Designing a minibinder against Si:dkey-240h12.4

The target is Si:dkey-240h12.4, a protein from the fish group Ovalentaria; the sequence used may be just one domain.

Target sequence: HWAGKFLKIRKTACSRLGLDRTSVEREVEILQVLHHPNIVTLKDVFESRSEVVLILELVSGGELFDFIAEKENLLECEAIEFLKQILEGLKFMHSNNIAHFDLKPENIMLSDKASPHLNVKLIDFGLAHRFCPGEEYRTTSGTPQYIGDGSTHV

The binder is a 69-residue minibinder that meets it with two helices.

Starting binder sequence: VNIIKRLFELALDFIKEIIEEIKEIIDDDDDDDDDDDDDEEKIIMYIYFIQDAYIIASIFKEALEKKKQ

Computed backbone of the complex, before any changes:
Amino acid sequence: HWAGKFLKIRKTACSRLGLDRTSVEREVEILQVLHHPNIVTLKDVFESRSEVVLILELVSGGELFDFIAEKENLLECEAIEFLKQILEGLKFMHSNNIAHFDLKPENIMLSDKASPHLNVKLIDFGLAHRFCPGEEYRTTSGTPQYIGDGSTHV
Amino acid sequence: VNIIKRLFELALDFIKEIIEEIKEIIDDDDDDDDDDDDDEEKIIMYIYFIQDAYIIASIFKEALEKKKQ
Repeated sequence: HWAGKFLKIRKTACSRLGLDRTSVEREVEILQVLHHPNIVTLKDVFESRSEVVLILELVSGGELFDFIAEKENLLECEAIEFLKQILEGLKFMHSNNIAHFDLKPENIMLSDKASPHLNVKLIDFGLAHRFCPGEEYRTTSGTPQYIGDGSTHV
Repeated sequence: VNIIKRLFELALDFIKEIIEEIKEIIDDDDDDDDDDDDDEEKIIMYIYFIQDAYIIASIFKEALEKKKQ
């Protein structure tokens, strides 16, 4: 099962409609490198003058954290398994020198609620970047409420 | 329920493994090797992982506290 993600490309550098082509090309290049059970898979790309369509793995299970909030009796082992899957996906992408930069509940999804083994997928690499030696590292990408809440014990 | 504590313990285990790898990089720095860019890249990779692991733990904490369980 596959899904289409439609990205509108702005016609000129001065247009505020749509996305810059360079940012779309970056997302495609990043997704082409990332092949991991806990990261959404890119199957194909279709390009026109004004639009790029990404053919992606279908991720139909909804937000993991909505599932957690709605689940009546969440077991500790279930929560640990979800966390482990997320950390494994993060470890893999970082080993490929890619940072997601948009980690928030909306981008952490279940692939299929009906599966006996619930798989967690990281999605939406629209803000992701390759990081390089000597480059100043970045700590956030734009959603500070999830990085500054009660997690200040660093 | 101690789920939040157990999740932080798991994140700390990942961080401890990364700290050990950083120590191995530092112990190798007395060579005249040309791989300095690779070592810096590994350190930056670990910094981003630690930051992301912290973000994820914080999201879990908030979600579990909202359940009021």

The site runs along a mostly helical stretch of the target, from Leu64 to His94, and takes in loops around Asn97 to Pro105 and Phe131 to Gly134. All structures and changes in binding here come from calculation, not experiment. Each round mutates the binder and compares the result with the best design so far.

Round 1. What happens with Glu40→Lys, Ile59→Met and Ala63→Val, all in the second helix? Prediction: The calculation favors the trio, which is carried forward. Met59 keeps the isoleucine's contacts with target Phe65, Lys104 and Pro105 and also reaches Ile108. Val63 adds target Ile68 and Ala69 to the alanine's contact with Phe65, while Lys40 gives up a glancing touch on the target's Pro133 loop. Fuller nonpolar packing is a plausible reason, though no single mutation can be credited.

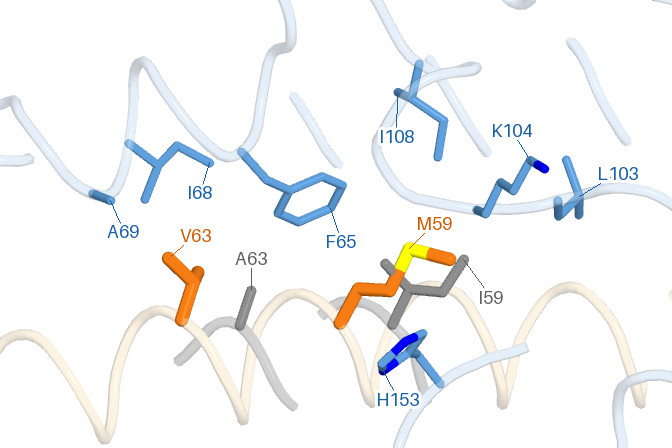
Ile59→Met and Ala63→Val near target Phe65, Ile68, Ala69 and Ile108, with old side chains gray, new ones orange and target residues blue. Dashes in these pictures mark polar contacts in a single prediction; the text follows the consensus of the predictions, so the two can differ.

Round 2. How does the design fare with Glu17→Trp, Glu41→Asp and Phe60→Tyr? Prediction: It is a poorer predicted binder and is set aside. Trp17 loses the glutamate's salt bridge to target Lys91. Tyr60 hydrogen-bonds to the backbone of target Ala79 and Leu83 but loses the phenylalanine's packing on Phe82 and Ile86. Position 41 only grazes the target either way, so the other two mutations are likelier causes.

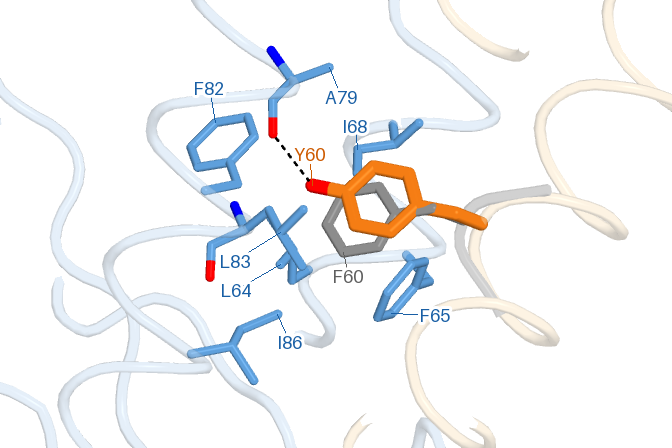
Phe60→Tyr among target Phe65, Ile68, Ala79, Phe82, Leu83 and Ile86.

Round 3. What follows from Arg6→Gln, Asp38→Ile and Asp52→Trp? Prediction: The variant is far less likely to bind, by the model, and is dropped. It cannot be placed reliably, so only the old contacts offer clues. Arg6 forms a salt bridge with target Glu76, Asp52 hydrogen-bonds to target His94 beside Leu90 and Leu103, and Asp38 hardly meets the target. Losing those polar pairings, or crowding the site with tryptophan, could be responsible.

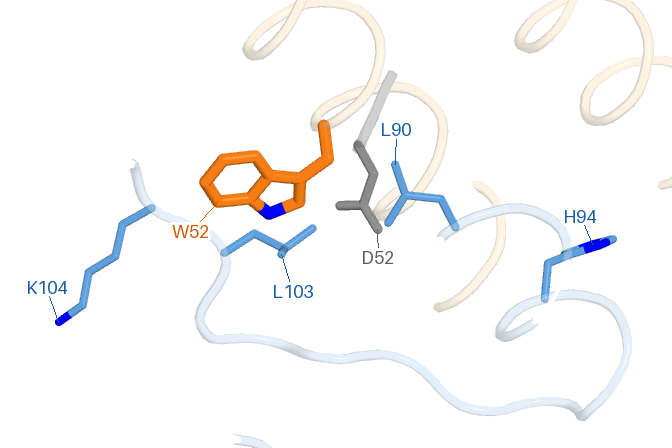
Asp52→Trp beside target Leu90, His94, Leu103 and Lys104.

Round 4. What does Glu17→Leu do alone in the first helix? Prediction: It is expected to hurt, so Glu17 stays. The glutamate pairs with target Lys91, whereas uncharged leucine finds no lasting partner, much like tryptophan before it. The lost salt bridge is the simplest explanation, although contacts elsewhere also rearrange.

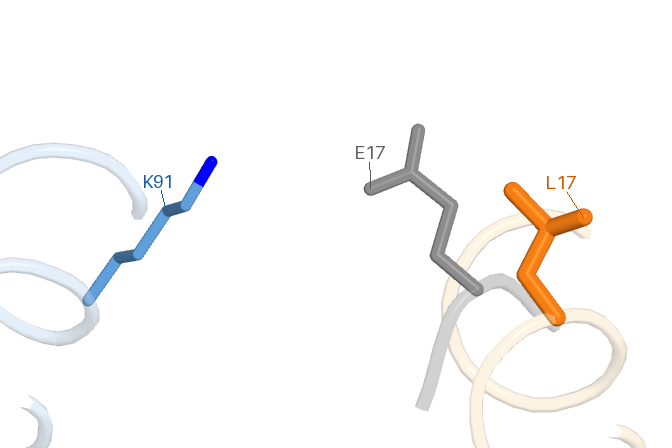
Glu17→Leu near target Lys91.

Round 5. What comes of Ile3→Val, Phe14→Met and Phe60→Met? Prediction: The modelled interaction gets weaker, and none is kept. Val3 only brushes target Glu76, against which the isoleucine rests. Met14 holds target Leu87 but loses Glu88, and Met60 holds target Phe65, Ile68 and Leu83 but loses Phe82 and Ile86. All three stay nonpolar yet cover less surface, suggesting that shape matters as well as hydrophobicity.

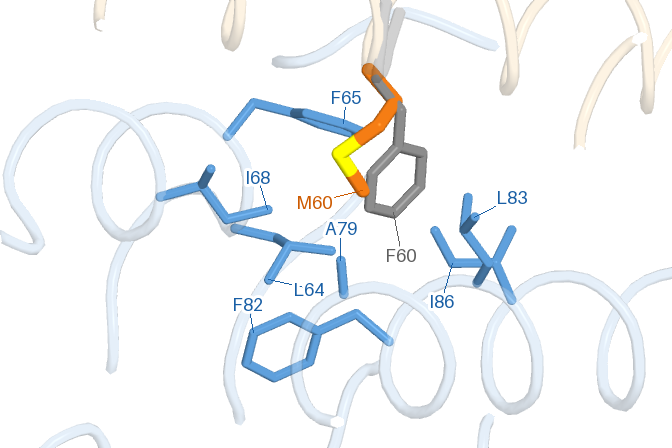
Phe60→Met among target Phe65, Ile68, Phe82, Leu83 and Ile86.

Round 6. How do Ser58→Asn and Phe60→Glu play out? Prediction: The pair is strongly disfavored by the calculation and is discarded. No dependable complex emerges. Ser58 has no regular contact to lose, whereas Phe60 sits in a hydrophobic pocket formed by target Phe65, Ile68, Phe82, Leu83 and Ile86. Burying a charge there is the probable cost, though the mutations are not separated.

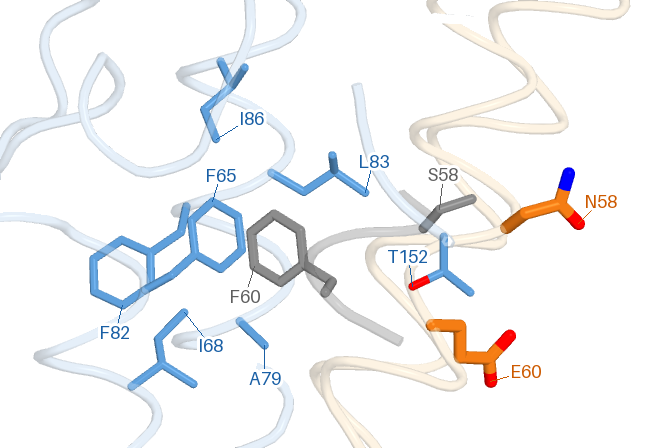
Phe60→Glu and Ser58→Asn, with the variant laid onto the earlier design's pose, near target Phe65, Ile68, Phe82, Leu83 and Ile86.

Round 7. What is the effect of Phe14→Val with Asp38→Glu? Prediction: This variant is less likely to bind, by the model, and is not kept. Phe14 lies against target Leu87 and Glu88, and the much shorter valine holds neither. Glu38 loses the aspartate's faint contact with target Pro133 and Gly134. The missing ring looks like the larger loss, but either mutation may contribute.

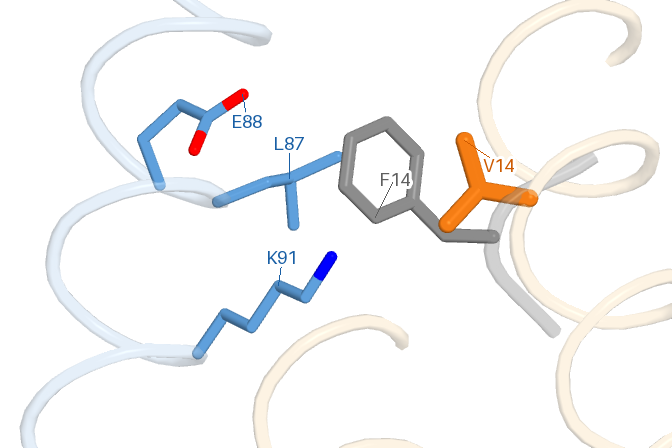
Phe14→Val near target Leu87, Glu88 and Lys91.

Round 8. And if Asp38→Glu is paired with Ala53→Ser? Prediction: The pair is expected to hurt and is left behind. Glu38 again sits clear of the target. Ala53 grazes target Leu87, and serine grazes both Leu87 and Leu90, so a hydroxyl beside leucines may be unwelcome. These small contact changes do not settle the cause.

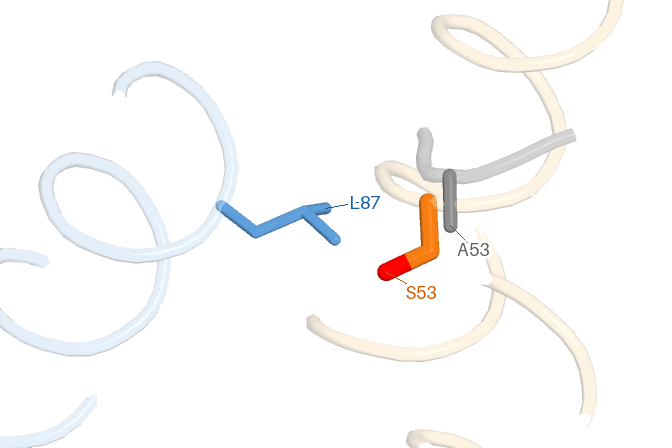
Ala53→Ser beside target Leu87.

Round 9. What does Phe60→Tyr do by itself? Prediction: The modelled interaction gets much weaker, so Phe60 remains. Tyrosine again hydrogen-bonds to the backbone of target Ala79 and Leu83 while losing Phe82 and Ile86, and the binder shifts position. The pocket apparently cannot take a hydroxyl without disturbing the packing. The contacts do not explain why the loss exceeds that of round 2.

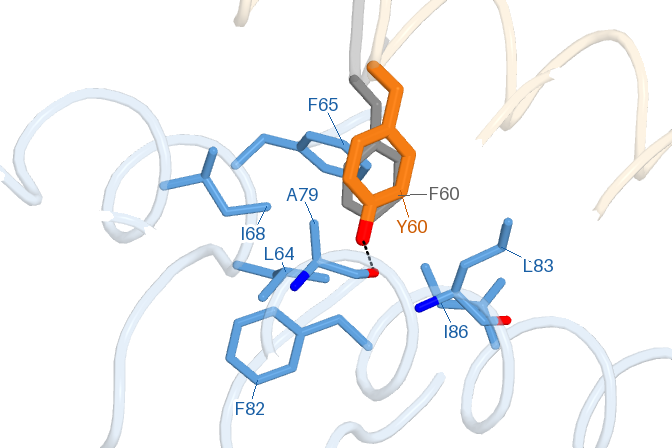
Phe60→Tyr among target Phe65, Ile68, Ala79, Phe82, Leu83 and Ile86.

Round 10. How do Phe14→Trp, Met45→Trp and Val63→Phe fare together? Prediction: They give a far poorer predicted binder, which is dropped. The model finds no convincing placement. All three original residues already pack against the target: Phe14 on Leu87 and Glu88, Met45 on His94, Asn97, Ile98 and Phe131, and Val63 on Phe65, Ile68 and Ala69. Larger rings may overfill one or more of these spots.

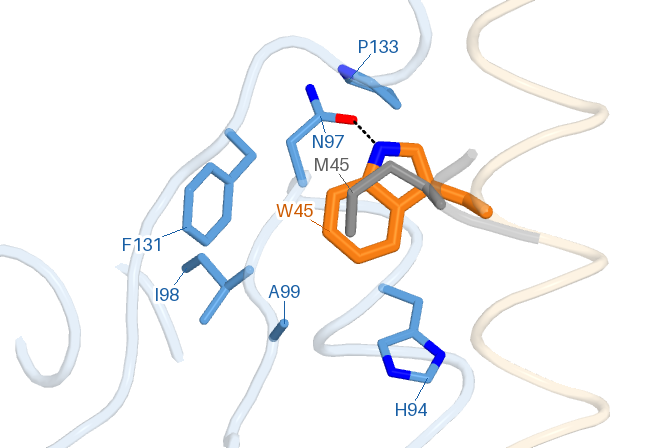
Met45→Trp near target His94, Asn97, Ile98 and Phe131.

Round 11. What does Leu10→Ile do in the first helix? Prediction: The calculation favors it, and it joins the best design so far. Isoleucine keeps the leucine's contacts with target Leu83 and Lys84 and adds Ile80. The two side chains are the same size, so branching nearer the backbone probably fits this face of the target helix better.

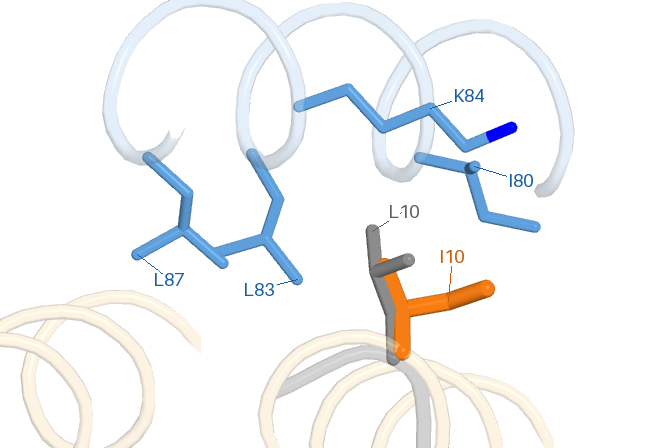
Leu10→Ile against target Ile80, Leu83 and Lys84.

Round 12. What about Ile56→Val in the second helix? Prediction: Modelled binding is about unchanged, and Ile56 is retained. Both residues pack on target Ile86, and valine also meets Leu103. This hydrophobic spot seems to accept either branched side chain.

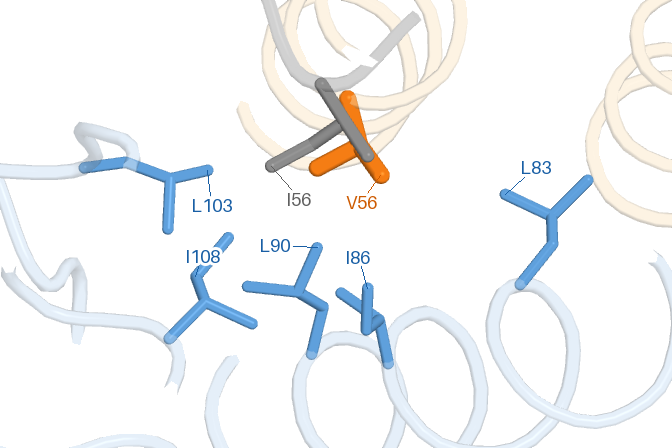
Ile56→Val near target Ile86, Leu90 and Leu103.

Round 13. What happens with Asp37→Glu and Glu41→Leu? Prediction: The result is a better predicted binder, and both are carried forward. Glu37 reaches target Gly134, where the shorter aspartate has no lasting contact. Glu41 packs only on target Pro133, while leucine adds Asn97, Phe131 and Cys132. A nonpolar side chain plausibly suits this partly hydrophobic patch, though the pair shares the credit.

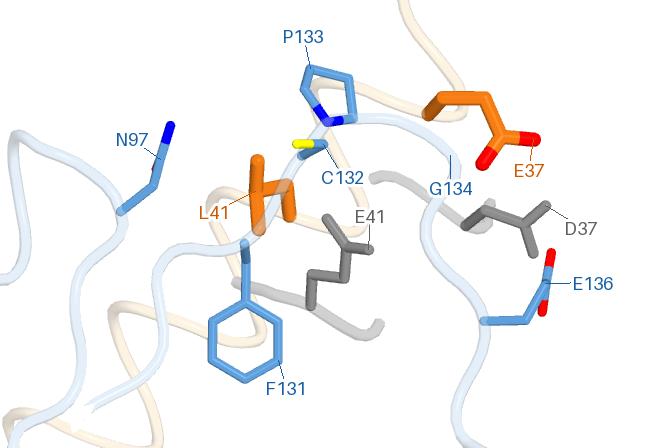
Glu41→Leu and Asp37→Glu beside target Asn97, Phe131, Cys132, Pro133 and Gly134.

Round 14. What does Ile44→Phe do? Prediction: The calculation shows no real preference, so Ile44 stays. The isoleucine has no steady partner here, while phenylalanine meets target Phe131 and Tyr137. However, binder Tyr48 loses target Ala99, which may offset the gain. New aromatic contacts need not improve a design.

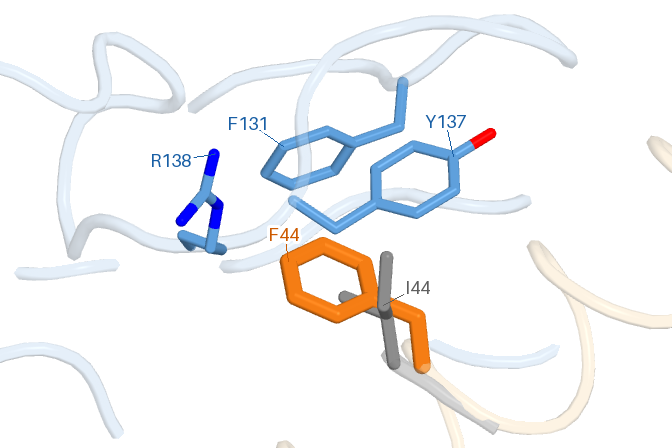
Ile44→Phe near target Phe131, Tyr137 and Arg138.

Round 15. How do Leu41→Phe, Gln51→Phe and Ile55→Met work together? Prediction: They are disfavored by the calculation and set aside. Phe41 keeps target Asn97 and Phe131 but loses the leucine's contacts with Cys132 and Pro133. Position 51 stays clear of the target, and Met55 gains only a light touch on target Leu103. Elsewhere, binder Asp52 loses target Leu90 and binder Met59 loses target Ile108. The ring at 41 may fit the loop less well, but it is not tested alone.

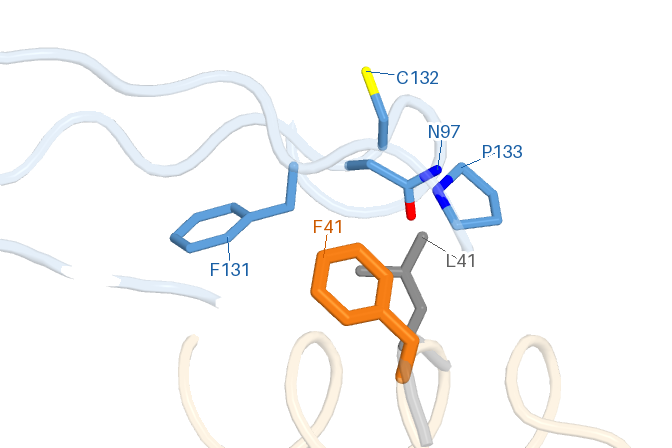
Leu41→Phe beside target Asn97, Phe131, Cys132 and Pro133.

Round 16. What follows from Glu24→Val, Ile47→Lys and Ala53→Ile? Prediction: The design is more likely to bind, by the model, and all three are carried forward. Positions 24 and 47 make no regular target contact before or after, and Ile53 only skims target Leu87, as alanine does. Binder Phe14 even loses target Glu88. The contacts do not account for this gain.

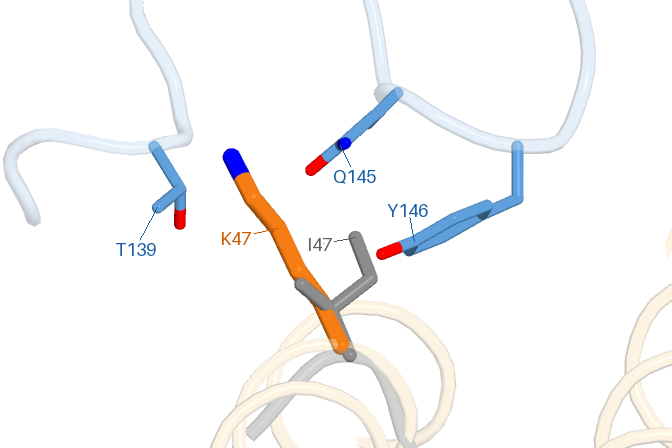
Ile47→Lys, with the old binder laid onto the new pose, near target Thr139, Gln145 and Tyr146.

Round 17. What comes of Tyr48→Glu, Phe49→Tyr and Ile56→Val? Prediction: The modelled interaction stays about level, and the mutations are not adopted. Glu48 keeps target Phe101 but loses Phe131. Tyr49 preserves the phenylalanine's packing on target Leu90, Lys91 and His94 and adds a hydrogen bond to the backbone of Leu87. Val56 rests on target Ile86, as isoleucine does. Small gains and losses may cancel, or each change may be neutral.

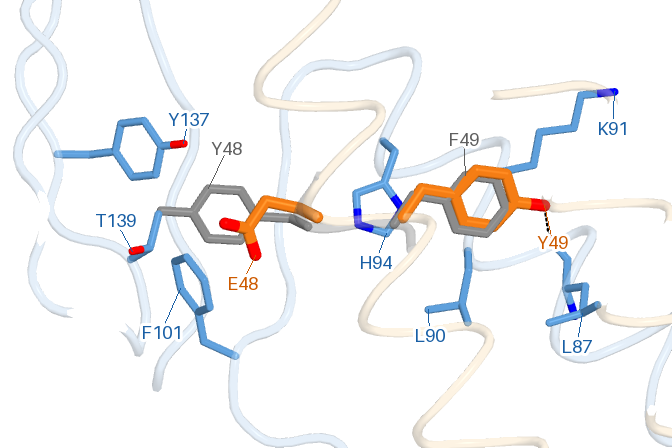
Phe49→Tyr and Tyr48→Glu near target Leu87, Leu90, Lys91, His94 and Phe101.

Round 18. What does Tyr48→Glu do alone? Prediction: It is expected neither to help nor to hurt, and Tyr48 stays. Glutamate again holds target Phe101 and loses Phe131, so the tyrosine ring seems to contribute little that is essential.

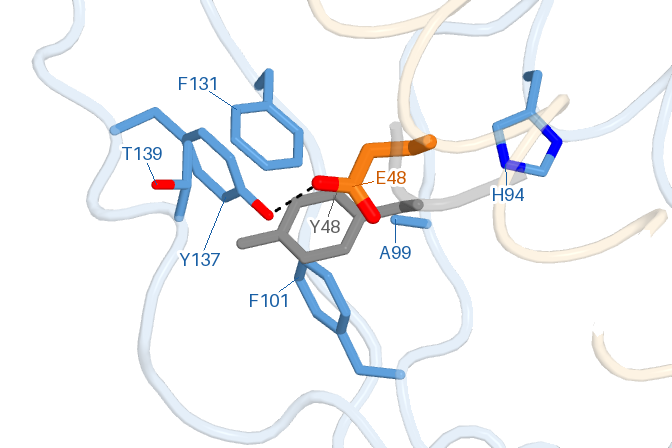
Tyr48→Glu near target His94, Phe101, Phe131 and Tyr137.

The overall best design is that of round 16, which combines the mutations from rounds 1, 11, 13 and 16. It is a far better predicted binder than the starting design, and its interface is modelled with confidence.

Final binder sequence: VNIIKRLFEIALDFIKEIIEEIKVIIDDDDDDDDDDEDDKLKIIMYKYFIQDIYIIASMFKEVLEKKKQ

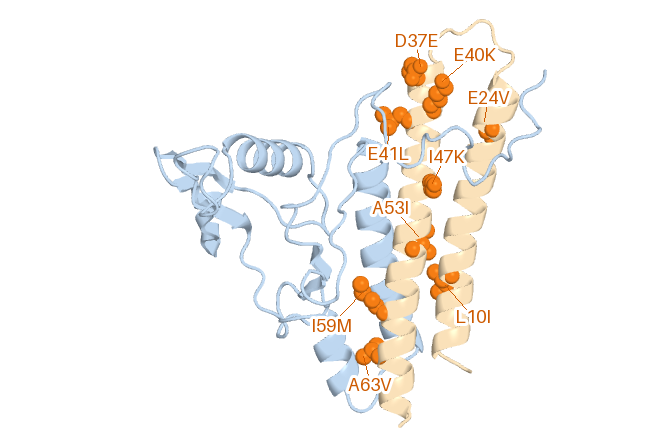
The whole final complex, with the target pale blue, the binder pale orange and side chains that differ from the start shown as orange spheres.

What does this target want from a binder? The predictions favor closely fitted nonpolar side chains along both helices. The clearest preference is for phenylalanine at binder position 60, in the pocket of target Phe65, Ile68, Phe82, Leu83 and Ile86. Binder Met59 and Val63, favored as part of a group, extend that packing. On the first helix, the predictions favor Ile10 against target Ile80 and Leu83, and appear to favor Phe14 against Leu87. Toward the target's Phe131 loop, they support binder Leu41 and Met45, though neither is tested alone.

Among polar residues, they favor keeping binder Glu17, although its salt bridge to target Lys91 is not a steady feature of the final model. Binder Arg6, paired with target Glu76, and binder Asp52, paired with target His94, also seem worth keeping, on evidence from one combined round. There is more freedom at binder positions 44 (Ile or Phe), 48 (Tyr or Glu), 56 (Ile or Val) and probably 49 (Phe or Tyr).

The predictions argue against a hydroxyl at position 60 and, from combined mutations only, against a charge or methionine there, a small residue at 14, and bulkier rings at 14, 41, 45, 52 or 63.